The surface this nanobody covers is mostly one helix, lined with basic, polar and hydrophobic side chains, plus parts of neighboring helices and loops. It belongs to a winged helix-turn-helix domain-containing protein from Eubacteriales.

Target: MDKLDYAILNVLQENQCFRKIQAITRNDIMNVLEIKKVTLHRRVNQLVLSGYIAKGLHEGREHTYYITDIGLKLLEEELG

Starting nanobody: QVQLQESGGGLVQAGGSLRLSCAASGNSSSIKSAGWYRQAPGKEREFVAGIRSHFTSYADSVKGRFTISRDNAKNTVYLQMNSLKPEDTAVYYCAANFDSDFDIYWGQGTQVTVSS

Every structure and outcome here is a computed view of the interface, and none comes from an experiment. Numbering is sequential along each chain, with no antibody scheme. Each mutant is built on, and compared with, the best design so far, the incumbent.

## F102L in CDR3

Would F102L change how the nanobody binds the target?

Prediction: Yes, it binds more weakly. Binder F102 rests against target H41 and R42, and its backbone hydrogen-bonds to N45. The mutant cannot be placed reliably, so contacts do not explain the loss.

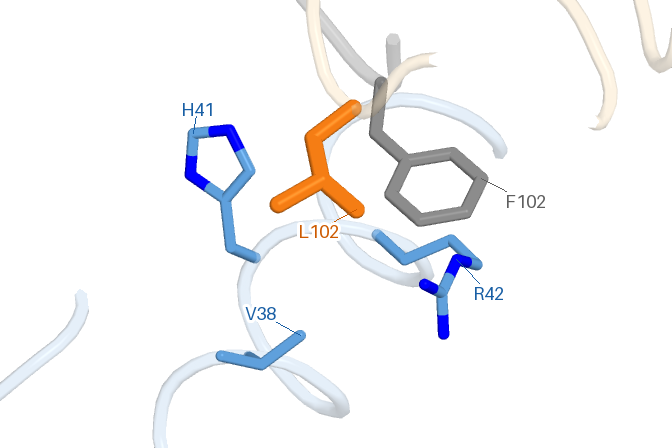
F102L, with the old side chain gray, the new one orange, and target V38, H41 and R42 blue. These views use one predicted model apiece and draw its polar contacts as dashes; the description keeps to bonds found in a majority of the models.

## A95L in CDR3

Will A95L let the binder engage the target more strongly?

Prediction: No, less strongly. Binder A95 only grazes target L49. Leucine adds bulk there, but the mutant has no dependable pose to interpret.

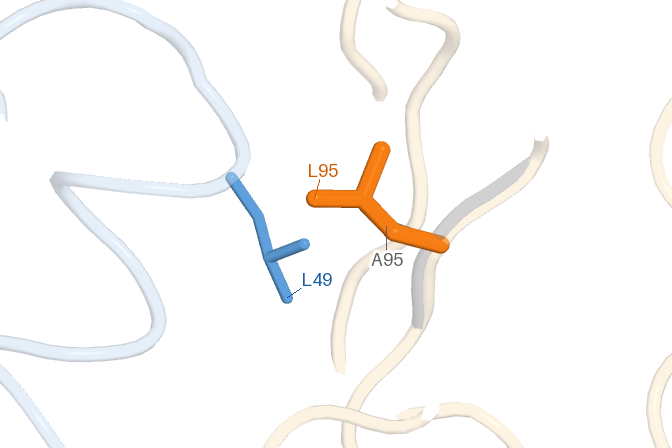
A95L laid onto the earlier pose, beside target L49.

## A34V/A95Y in CDR1 and CDR3

With A34V/A95Y, would the complex be more or less stable?

Prediction: Far less stable. Both alanines sit at the edge of contact with target L49, and the mutant's placement is uncertain. Crowding is plausible, though neither substitution can be singled out.

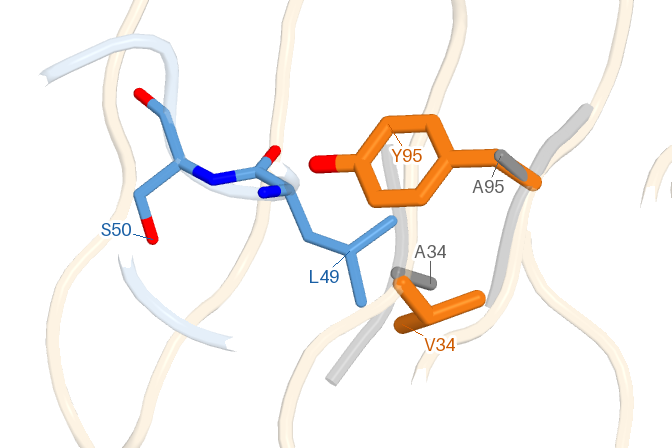
A34V/A95Y laid onto the earlier pose, near target L49 and S50.

## F102M in CDR3

Would F102M make any difference to binding?

Prediction: Yes, it weakens. A flexible methionine replaces the ring lying against target H41 and R42. No trustworthy pose emerges, leaving the cause open.

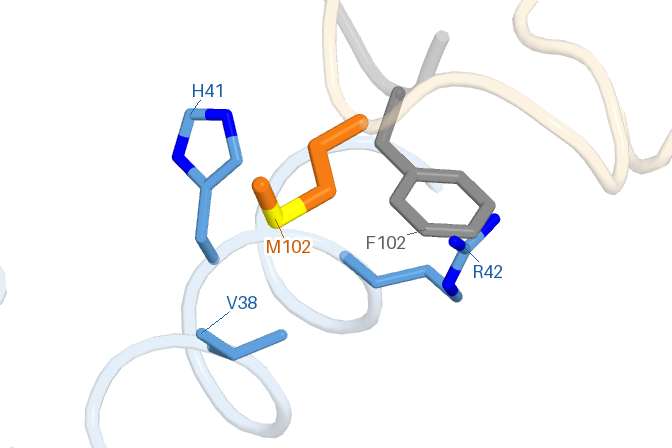
F102M with target V38, H41 and R42.

## N97L in CDR3

Will N97L strengthen the binder's hold?

Prediction: Yes, it holds more strongly. N97 leans on target L49, whereas leucine settles against Q46. Binder D99 gains a backbone hydrogen bond to target R42, while binder S33 loses its L49 contact. A nonpolar side chain may seat the loop better along the helix. N97L is carried forward.

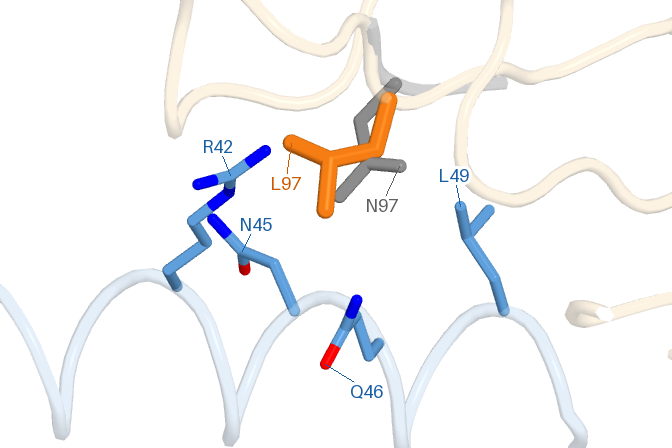
N97L with target R42, N45, Q46 and L49.

## F98L in CDR3

If F98L went in, would the complex gain or lose stability?

Prediction: It is about equally stable. Both side chains merely brush target R42, so the ring probably contributes little. The incumbent keeps F98.

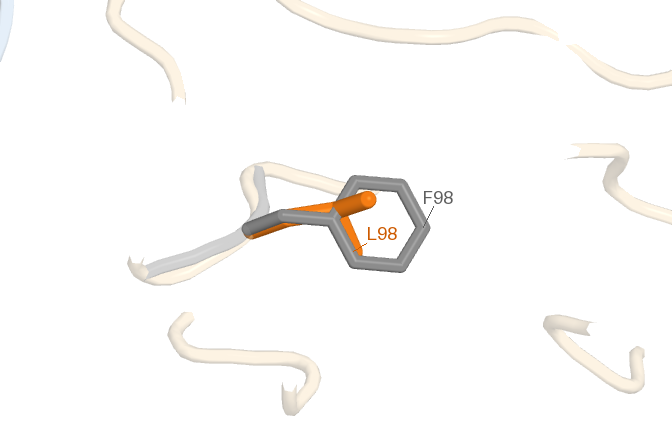
F98L, with no target residue close enough to draw.

## A96Y/F102Q in CDR3

Would the A96Y/F102Q mutant bind differently from the incumbent?

Prediction: Yes, more weakly. Position 96 hardly reaches target L49 either way. Q102 trades packing against target R42 for V38 and adds a backbone hydrogen bond to H41. Binder K32 and S33 also gain contacts, with target Q46 and L49 respectively. Added contacts need not mean a better design, and the two substitutions cannot be separated here.

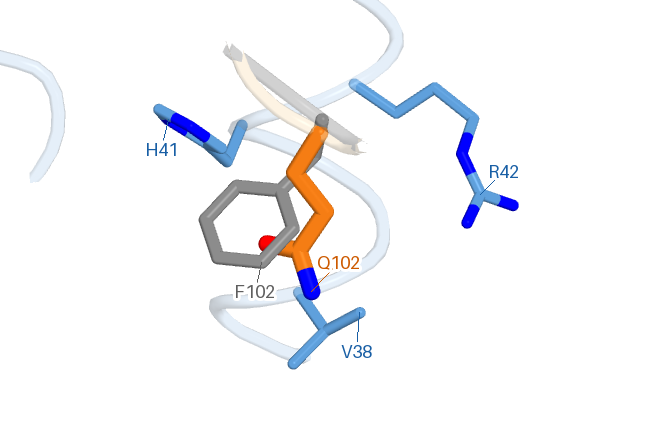
F102Q with target V38, H41 and R42.

## I104S in CDR3

Will I104S help the binder engage more strongly?

Prediction: No, it engages less strongly. Binder I104 nestles against target N45, V48 and L49. The mutant lacks a reliable pose, but small, polar serine is probably a poor cover for this largely hydrophobic patch.

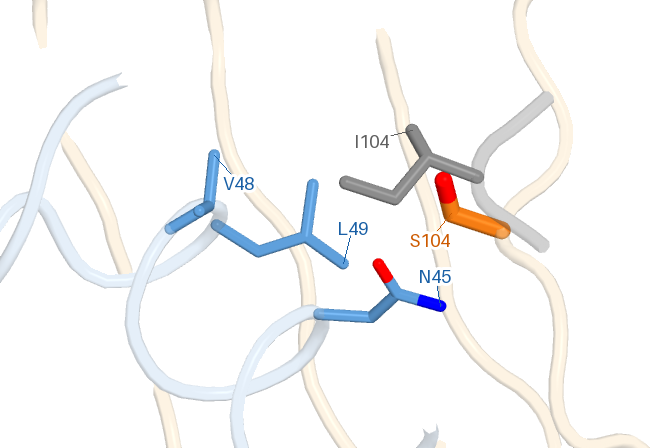
I104S with target N45, V48 and L49.

## G50T in CDR2

Would G50T make the complex more or less stable?

Prediction: Far less stable. Binder G50 skims target L49 and S50, and the mutant cannot be positioned with confidence. There may be no room for a side chain, or the backbone may need glycine's flexibility.

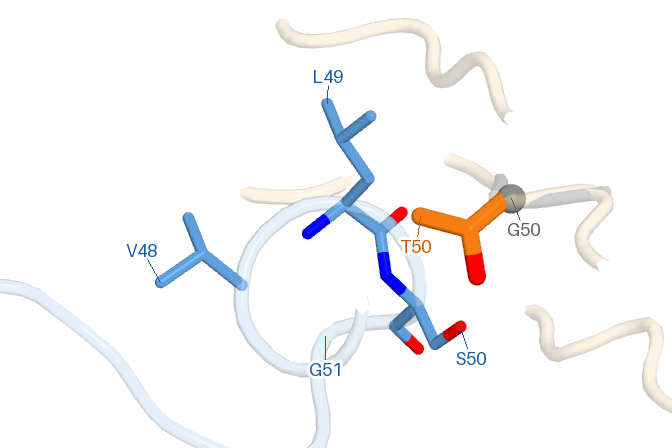
G50T laid onto the earlier pose, near target V48, L49, S50 and G51.

## K32D/F102L in CDR1 and CDR3

Would K32D/F102L alter binding?

Prediction: Yes, it strengthens. Binder K32 puts a positive charge against target R42. Aspartate removes that likely repulsion and hydrogen-bonds to target Q46. L102 keeps phenylalanine's contacts and also reaches target V38, while binder S33 regains target L49.

F102L alone hurts the starting design, so either K32D outweighs it or leucine fits better alongside D32 and L97. Both substitutions join the incumbent.

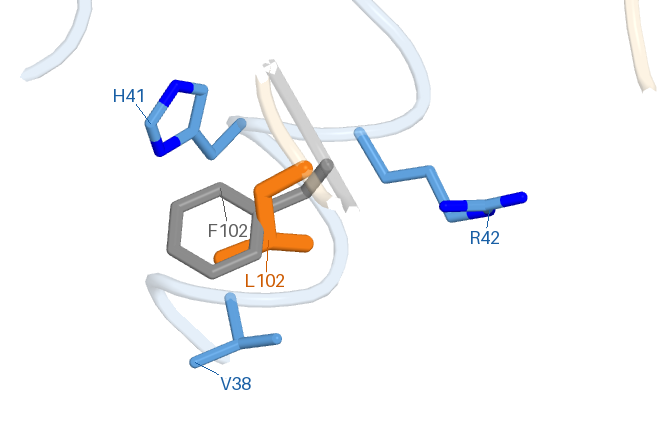
F102L with target V38, H41 and R42.

## G50R in CDR2

Will G50R give a stronger grip on the target?

Prediction: No, a far weaker one. Long, charged arginine replaces a glycine that just grazes target L49, and no convincing pose results. Together with G50T, this suggests the position tolerates little bulk.

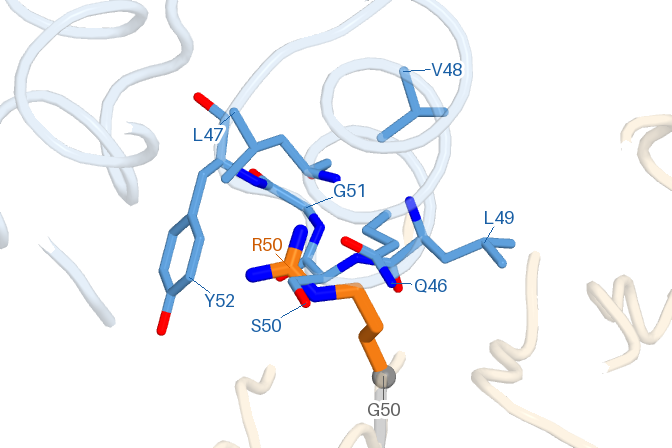
G50R laid onto the earlier pose, beside target Q46 through Y52.

## D32Y in CDR1

With D32Y, would the complex be more or less stable?

Prediction: Less stable. Tyrosine lies against target Q46 without aspartate's hydrogen bond, and binder S33 loses target L49. A small acidic side chain seems better suited to this polar, positively charged neighborhood.

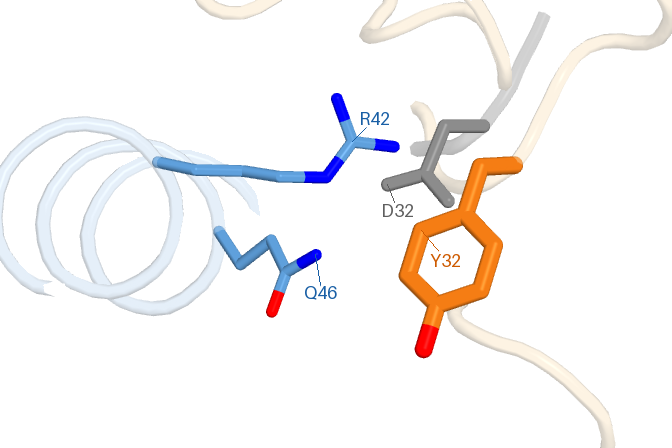
D32Y with target R42 and Q46.

## L97N/L102F in CDR3

Would L97N/L102F, which restores two starting residues, change binding?

Prediction: Yes, it weakens. Position 97 shifts from target R42 and Q46 back to L49, and position 102 loses V38 and H41. Binder D32 gains a salt bridge to target R42, but binder F98, D99 and D101 lose their backbone hydrogen bonds to it. The leucines, taken together, may hold CDR3 around that arginine.

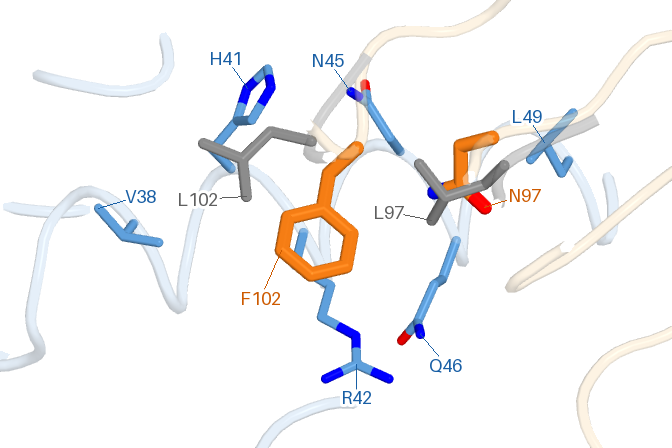
L97N/L102F with target V38, H41, R42, N45, Q46 and L49.

## F55Y in CDR2

Will F55Y let the binder engage more strongly?

Prediction: Yes, more strongly. Tyrosine adds a hydroxyl, yet either ring makes only glancing contact with target M1, so the contacts do not explain the gain. F55Y is carried forward.

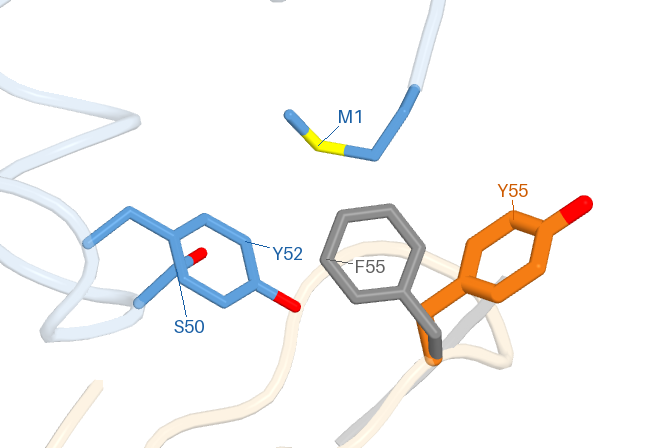
F55Y with target M1, S50 and Y52.

## R52F/Y55K in CDR2

If R52F/Y55K went in, would stability rise or fall?

Prediction: It falls. Binder R52 forms a salt bridge with target D5 and a hydrogen bond to Q46, while phenylalanine keeps only the packing against Q46. K55 settles onto target M1, and binder S33 loses target L49. Either substitution could be responsible.

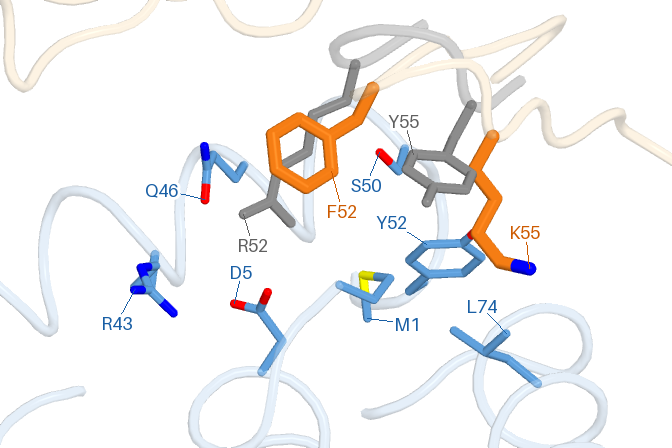
R52F/Y55K with target residues including M1, D5, R43 and Q46.

## A95L/L102I in CDR3

Would the A95L/L102I mutant bind any differently from the incumbent?

Prediction: Yes, more weakly. L95 now presses against target L49, but binder S33 loses that same residue. Isoleucine, branching nearer the backbone than leucine, misses target V38. A95L is also unfavorable alone in the starting design, so the cost of L102I is unclear.

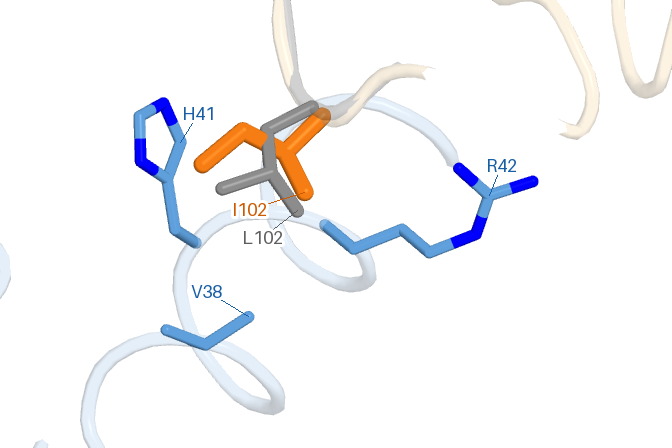
L102I with target V38, H41 and R42.

## R52F in CDR2

Will R52F alone tighten the binder's hold?

Prediction: No, it loosens it. The salt bridge to target D5 and hydrogen bond to Q46 disappear again. Binder Y55 gains contact with target M1, while binder S33 loses target L49. Arginine's polar interactions appear to outweigh any repulsion from nearby target R43.

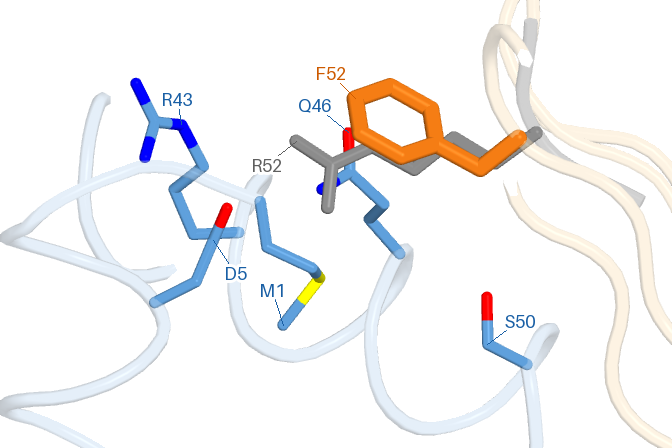
R52F with target M1, D5, R43, Q46 and S50.

## D101V/L102E in CDR3

Would D101V/L102E leave the complex more or less stable?

Prediction: Far less stable. V101 keeps the backbone hydrogen bond to target R42. E102 adds one to target H41 but gives up leucine's packing against V38 and R42. That lost packing is a plausible cause, though removing the charge at 101 may also matter.

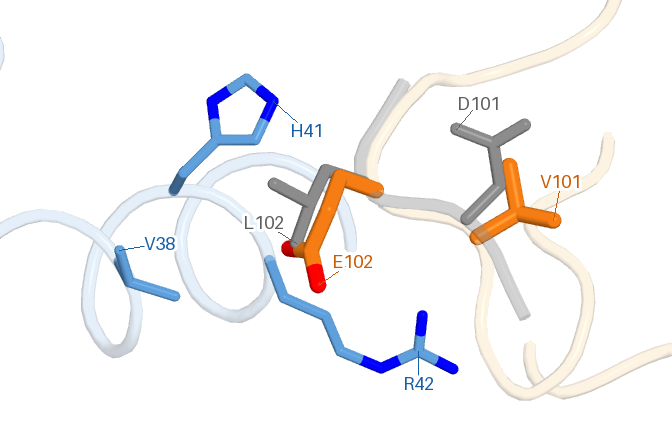
D101V/L102E with target V38, H41 and R42.

## What this target wants

The best design overall is K32D/F55Y/N97L/F102L, predicted to bind far more strongly than the starting nanobody.

Final sequence: QVQLQESGGGLVQAGGSLRLSCAASGNSSSIDSAGWYRQAPGKEREFVAGIRSHYTSYADSVKGRFTISRDNAKNTVYLQMNSLKPEDTAVYYCAALFDSDLDIYWGQGTQVTVSS

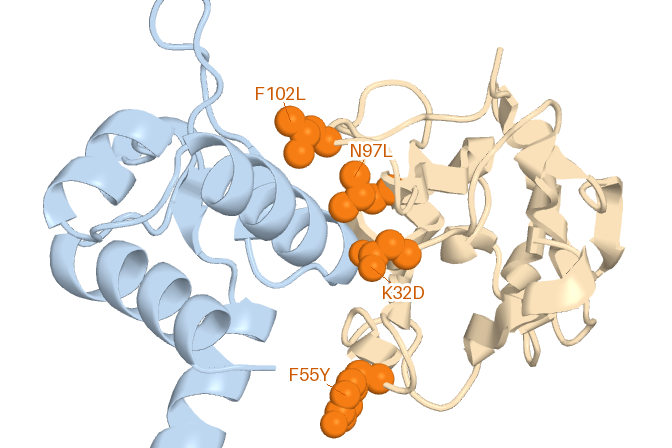
The final complex, with the target pale blue, the binder pale orange, and side chains that differ from the start as orange spheres.

The predictions favor a CDR3 that lays aliphatic side chains along the target helix: L97 against R42 and Q46, L102 against V38, H41 and R42, and I104 against N45, V48 and L49. The loop's backbone supplies hydrogen bonds to target R42 and N45. Leucine at 102 appears in an improved design only alongside D32 and L97.

Around that core, they favor binder D32 and R52, which both hydrogen-bond to target Q46, with R52 also pairing with target D5. Tyrosine is preferred to phenylalanine at 55, for reasons that remain unclear. Binder framework residues Y37, E44 and F47 also contact the target, but no mutant tests them.

The predictions argue against replacing binder G50, enlarging A95, putting an aromatic ring at 32 or 52, or shrinking I104 to serine. Polar residues at 102 also look unfavorable, although they appear only in double mutants.